Scientist: How does a small protein grip a surface where greasy side chains sit among charged ones? That is the problem at this site on HpaR, the homoprotocatechuate degradation operon regulator from Phyllobacteriaceae.

The target sequence is: MTLINAKDLNSRAEMMPRLTRRSLTIALLRSREKLMSRMRPLLAGHNITEQQWRVLRAINEEQEVDATDVAQRSCIMAPSLTRILRHLEERGLIARRRDVNDGRRTMLSMTDKGVRLIAEVAPESRRIYGDVRARFGEERFELLLDLLEKFNNLPEETGRNLPPPAGRESPPD

The starting 72-residue minibinder is: MPRRLSEEERREVERAALGFFDDEEVRAIERALEAVGNAAAVVEAARRGGGRLRNFLRALRIRGIDLSEYLD

The predicted pose of the binder on its target:
Amino acid sequence: MTLINAKDLNSRAEMMPRLTRRSLTIALLRSREKLMSRMRPLLAGHNITEQQWRVLRAINEEQEVDATDVAQRSCIMAPSLTRILRHLEERGLIARRRDVNDGRRTMLSMTDKGVRLIAEVAPESRRIYGDVRARFGEERFELLLDLLEKFNNLPEETGRNLPPPAGRESPPD
Amino acid sequence: MPRRLSEEERREVERAALGFFDDEEVRAIERALEAVGNAAAVVEAARRGGGRLRNFLRALRIRGIDLSEYLD
């Protein structure tokens, strides 16, 4: 019935009950939004979205990257990635070619215009992240990243390899 | 024998490095600029960036700083 605008939601988030505040999913979403709220105006000033920026950063990691690797690195689903790549190519920020040894592979690279955009955005982007790192603490920031990497690398549970619950021979009762 | 970088060129190298390298890699480039200050030292320090090295060199070339001859 009542729509809550972004300002009201932010105020309510600061007063959220303990169970909501300690939800991993909500904590990750709030953390992402804390960073992106500062990044969004910067990116808008260069006429790119958050998803487009993630894709550009992923392509920038190497001289040339497989489109499948870009999807994984940018955490963007294939249908959305296809549209983003077309848009970035139309703007002249990336180049696309088929792999000469495997026509099914699409290889992506930065153009001079794309490289220039990265170089223009990155100083302020790093200032935003640097401010967070300094205020949060360098060691705590690195620990956070380490823990997130460990969490993200958890193996899938298959059931076959799960040990029985420790300390139980049979259900009591 | 390696080309020395002017003060303006050093500032451009530092700015460009921010777009292509992590903090540790940027510090290595900054140390190379401070200690030696020539093009070969910068490229060698930036080699830790692996595949991002070529995009970094392109960013510099766009700004009029061509260090590609030090790339093996």

Colleague: Every structure and binding effect here is a computed prediction, not a measurement. The binder's helices 1 and 4 lie against a target helix running from Asp112 to Arg126, and also reach the target's Asn60, Glu61 and Gln63. Each mutant is compared with the parent, the best design so far.

Scientist: Is R58K worth making for tighter binding?

Colleague: Probably not; predicted binding is unchanged, so the parent stays. In helix 4, Arg58 hydrogen-bonds to the target's Met110 backbone, forms a salt bridge with Asp112 and touches Val115. Lysine loses only the salt bridge, and still rests against Asp112. New contacts from the binder's Asn55 and Ala59 may compensate.

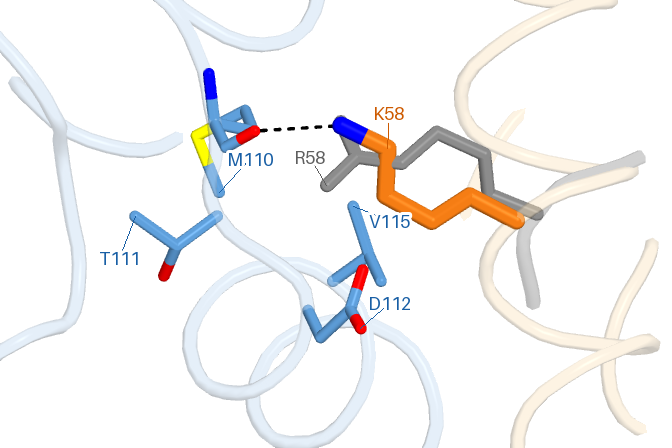
R58K beside target Met110, Thr111, Asp112 and Val115, with the old side chain gray, the new one orange and target residues blue. The close-ups each come from a single predicted structure, whose polar contacts are dashed; a bond that most other predictions lack is treated as absent in the text.

Scientist: Sum up the effect of D22E.

Colleague: Unaltered binding is predicted, and it isn't kept. The binder's loop residue Asp22 only grazes the target's Arg126. The longer glutamate comes near the target's like-charged Glu61, apparently at little cost.

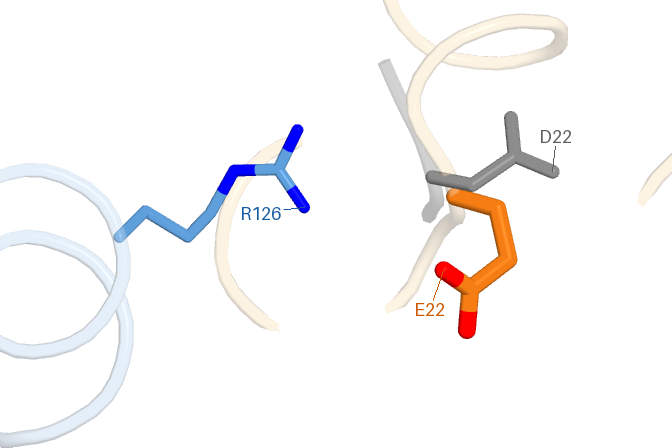
D22E with target Arg126.

Scientist: Would D22N+A59M+I62M hold the target more firmly?

Colleague: Yes, more firmly in the prediction, and it becomes the parent. In helix 4, Ala59 hardly reaches the target's Val115, whereas methionine lies across Val115, Arg116 and Ala119. The binder's Met62 keeps isoleucine's contacts with Asp112 and Arg116 and adds Val115, which Arg58 releases. Asn22 remains peripheral. Covering more nonpolar surface plausibly helps, but the three mutations share the credit.

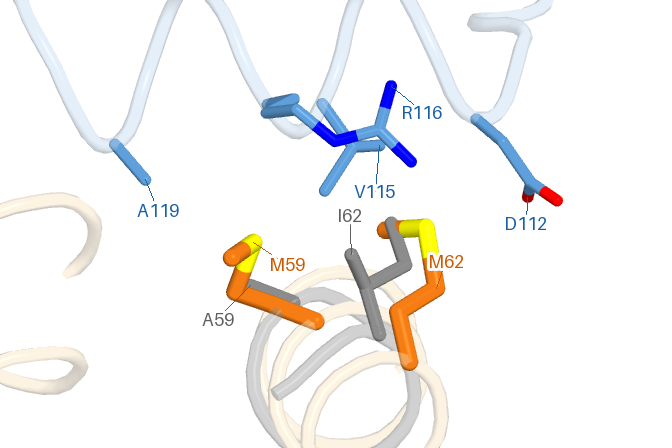
I62M and A59M with target Asp112, Val115, Arg116 and Ala119.

Scientist: Is F20L+F21Y+M62D a poorer binder than the parent?

Colleague: Yes, predicted to be far poorer, and discarded. No reliable bound arrangement emerges, so I can only reason from the parent. There, Phe20 in helix 1 nestles against the target's Asn60, Val115, Ile118 and Ala119, which leucine may fill less well. Aspartate replacing the binder's Met62 could repel the target's Asp112. The tyrosine's share is unclear.

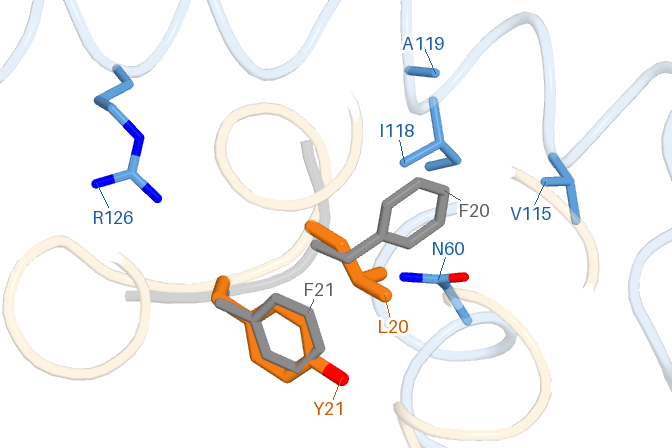
F20L and F21Y laid onto the parent's pose, with target Asn60, Val115, Ile118, Ala119 and Arg126.

Scientist: If F21Y alone were built, would it beat the parent?

Colleague: Probably not; it is predicted to fall short, so phenylalanine stays. This loop residue hydrogen-bonds to the target's Arg126 through its backbone, with either ring. Elsewhere, the binder's Leu18 loses the target's Pro123 and Arg52 gains a backbone bond to Glu61. These contacts don't clearly explain the decline.

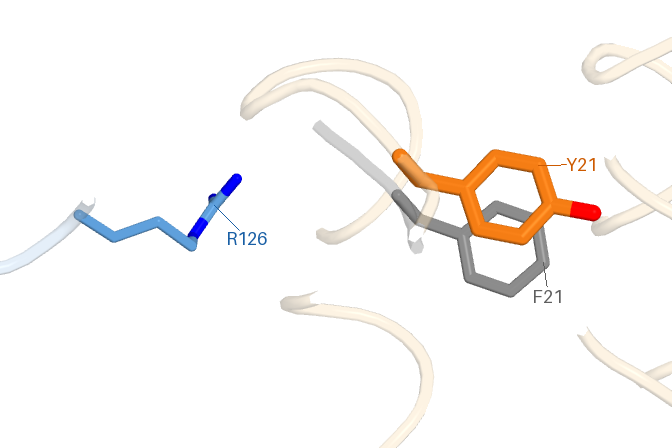
F21Y with target Arg126.

Scientist: Consider G19A+R54Y. Does it raise, lower or preserve binding?

Colleague: It raises predicted binding and becomes the parent. Gly19 in helix 1 barely meets the target, while alanine's methyl settles against the target's Ala119 and Pro123, contacts that the binder's Phe20 and Leu18 give up. Alanine also generally steadies a helix. In helix 4, Tyr54 loses arginine's hydrogen bond to the target's Gln63 but still leans on it. Either mutation could be responsible.

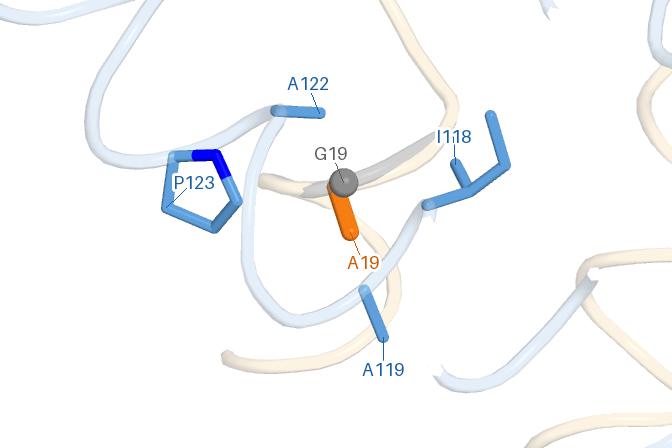
G19A with target Ile118, Ala119, Ala122 and Pro123.

Scientist: Would L18E+M59L be worth synthesizing?

Colleague: Probably not; computed binding looks the same, and the parent stands. In helix 1, Glu18 loses leucine's packing against the target's Arg126 but retains the backbone hydrogen bond. The binder's Leu59 covers the target's Val115 and Ala119 as methionine does, suggesting that either nonpolar side chain serves.

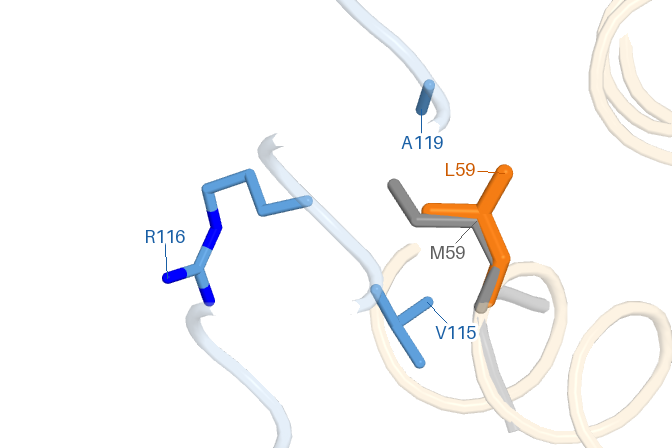
M59L with target Val115, Arg116 and Ala119.

Scientist: What is the consequence of Y54Q+R58H?

Colleague: Greatly reduced binding is predicted, so it is dropped. The binder's Gln54 still touches the target's Gln63. His58 trades the salt bridge with the target's Asp112 for a hydrogen bond and touches Val115, but loses Thr111 and the Met110 backbone. The binder's Asn55 also leaves Met110. Since lysine keeps that backbone bond and is tolerated, reach and positive charge may matter, though losing the tyrosine could contribute too.

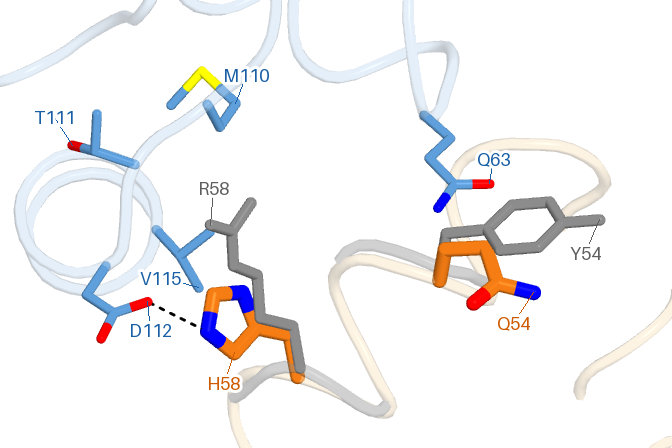
R58H and Y54Q with target Gln63, Met110, Thr111, Asp112 and Val115.

Scientist: With G51K, would the grip be firmer?

Colleague: No, the modelled grip is weaker, and glycine stays. Gly51 in helix 4 only skims the target's Glu61, Glu62 and Gln63. Lysine adds packing and a salt bridge with Glu62, but the binder's Asn55 loses the target's Met110. An exposed ion pair often gains little over contact with water, perhaps too little to offset a disturbed fit.

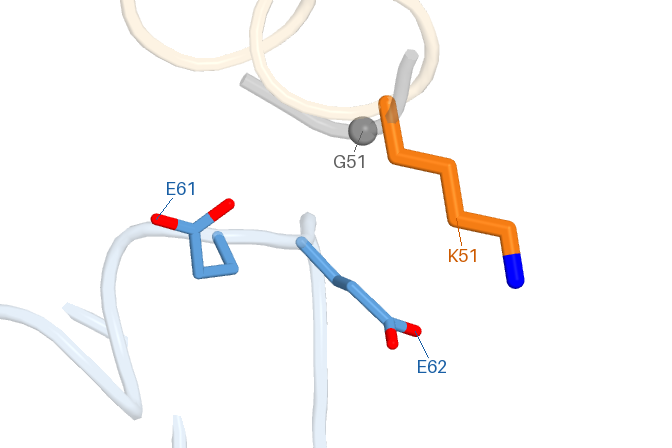
G51K with target Glu61 and Glu62.

Scientist: Does F20V+R52L bind more poorly than the parent?

Colleague: Yes, much more poorly by prediction, so it is rejected. The binder's Val20 makes no lasting contact where phenylalanine meets the target's Asn60, Val115 and Ile118, and neighboring Ala19 loses Pro123. In helix 4, Leu52 keeps arginine's packing and backbone bond with the target's Glu61 and adds Asn60, but cannot form the salt bridge. Extra contacts from the binder's Asn55 and Arg58 evidently don't cover the combined loss.

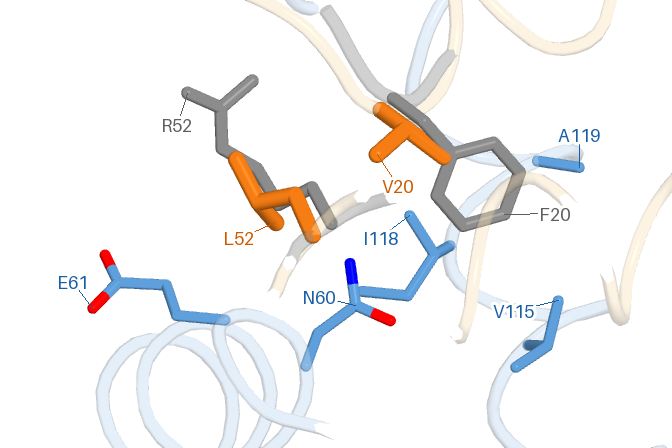
R52L and F20V with target Asn60, Glu61, Val115, Ile118 and Ala119.

Scientist: Assuming M62I were built, would it outdo the parent?

Colleague: Most likely, yes; it is predicted to bind better and becomes the parent. Here the binder's Met62 touches the target's Asp112 and Val115. Isoleucine touches Asp112 and Arg116, and the binder's Arg58 regains Val115. The stiffer, branched side chain may fit better. This restores the starting residue, which suggests that the earlier triple mutant owes its gain to A59M or D22N.

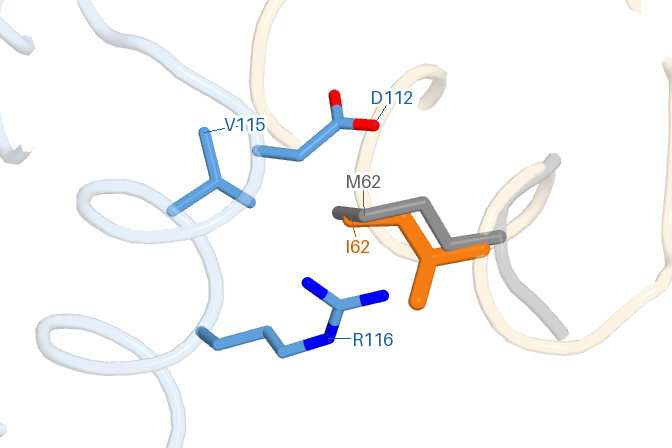
M62I with target Asp112, Val115 and Arg116.

Scientist: Take A19D+G51S+Y54P. Which way does binding go?

Colleague: Sharply down in the prediction, with no dependable bound structure, so the parent remains. Aspartate puts a charge where the binder's Ala19 meets the target's nonpolar Ala119 and Pro123. Serine adds bulk at the binder's Gly51. Proline removes the ring resting on the target's Gln63 and may distort helix 4. Their effects can't be separated here.

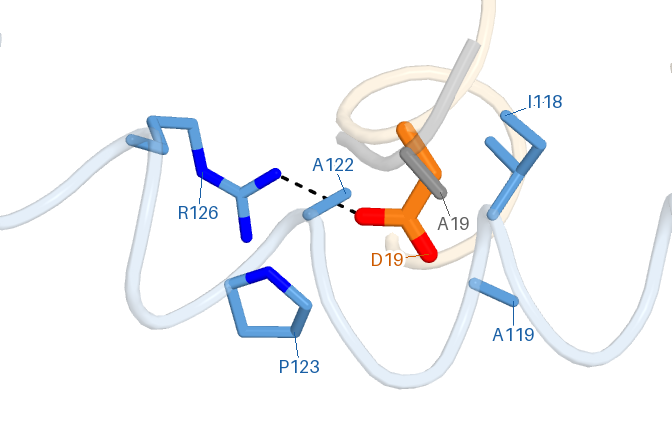
A19D with target Ile118, Ala119, Ala122, Pro123 and Arg126.

Scientist: Is V26I+Y54L worth making?

Colleague: No, it is expected to bind worse and isn't kept. In helix 2, Ile26 is as marginal to the target's Arg126 as valine. The binder's Leu54 still meets the target's Gln63, while Leu18 loses its packing on Arg126 and Arg58 gains some on Asp112. A flat ring may suit Gln63 better, but the contacts don't settle it.

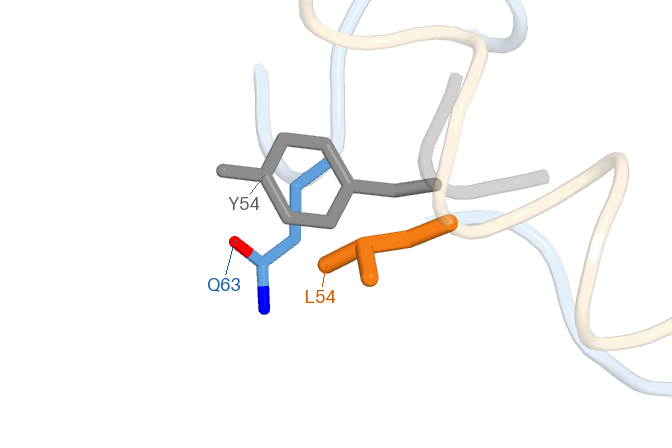
Y54L with target Gln63.

Scientist: Summarize A19D+G51S, without the proline.

Colleague: Predicted binding is greatly reduced, so this is dropped too; the proline isn't needed for a large loss. The binder's Asp19 leaves the target's Pro123, touches Ala119 and Ala122, and forms a salt bridge with Arg126. Meanwhile the binder's Phe21 and Asp23 lose their bonds to that arginine. Ser51 and Asn55 gain hydrogen bonds to the target's Glu62. The new charge may pull Arg126 from better partners, though serine could share the blame.

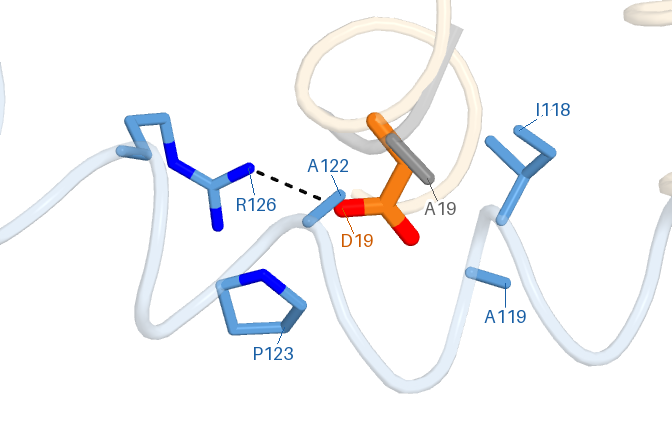
A19D with target Ile118, Ala119, Ala122, Pro123 and Arg126.

Scientist: Would D23Q+R52H+I62Q hold on more firmly?

Colleague: No, far less firmly in the model, and the parent is retained. In helix 2, Gln23 makes a hydrogen bond to the target's Arg126 in place of aspartate's salt bridge. The binder's His52 touches the target's Asn60 and Glu61 but loses the Glu61 salt bridge. Its Gln62 still meets Asp112, and hydrogen-bonds to Arg116 instead of packing there. Ala19 also slips off the target's Pro123. Losing two ion pairs and a nonpolar contact together plausibly explains the drop.

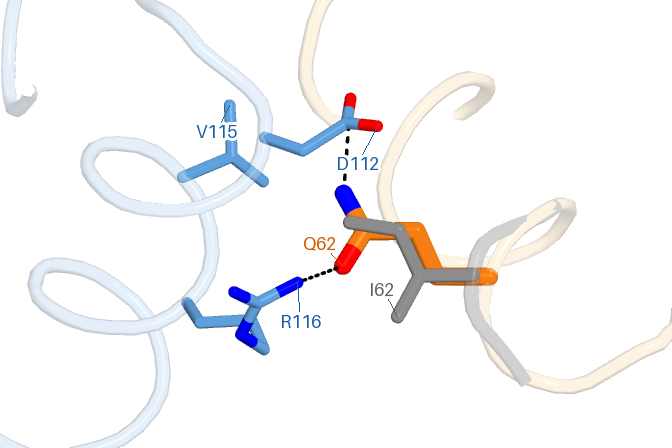
I62Q with target Asp112, Val115 and Arg116.

Scientist: Which design is best overall?

Colleague: The one carrying G19A+D22N+R54Y+A59M, predicted to bind far better than the start, with a confidently modelled interface.

Its sequence is: MPRRLSEEERREVERAALAFFNDEEVRAIERALEAVGNAAAVVEAARRGGGRLYNFLRMLRIRGIDLSEYLD

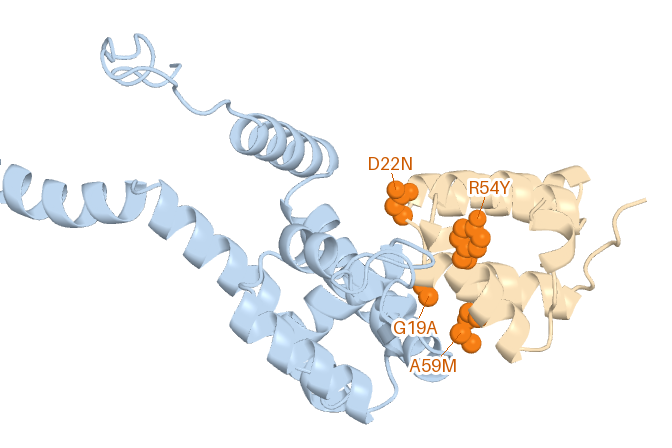
The final complex, with the target pale blue, the binder pale orange and side chains that differ from the start as orange spheres.

Scientist: So what does this target want from a binder?

Colleague: The predictions favor nonpolar cover for the target's Val115, Ile118, Ala119 and Pro123, supplied by the binder's small Ala19, aromatic Phe20 and methionine or leucine at 59. Isoleucine is preferred over methionine at binder position 62, beside the target's Asp112 and Arg116.

Around that core, they favor complementary charges: the binder's Asp23 for the target's Arg126, Arg52 for Glu61, and arginine or lysine at 58 for Asp112 and the Met110 backbone. The binder's Tyr54 rests on Gln63, and its Asn55, never varied, hydrogen-bonds to Asn60.

On the binder, they disfavor tyrosine at 21 and lysine at 51. With less certainty, because these come in combinations, they argue against shrinking Phe20, replacing Tyr54, putting aspartate at 19, making 62 polar or neutralizing the charged partners. A new salt bridge seems a poor bargain when it displaces contacts already in place.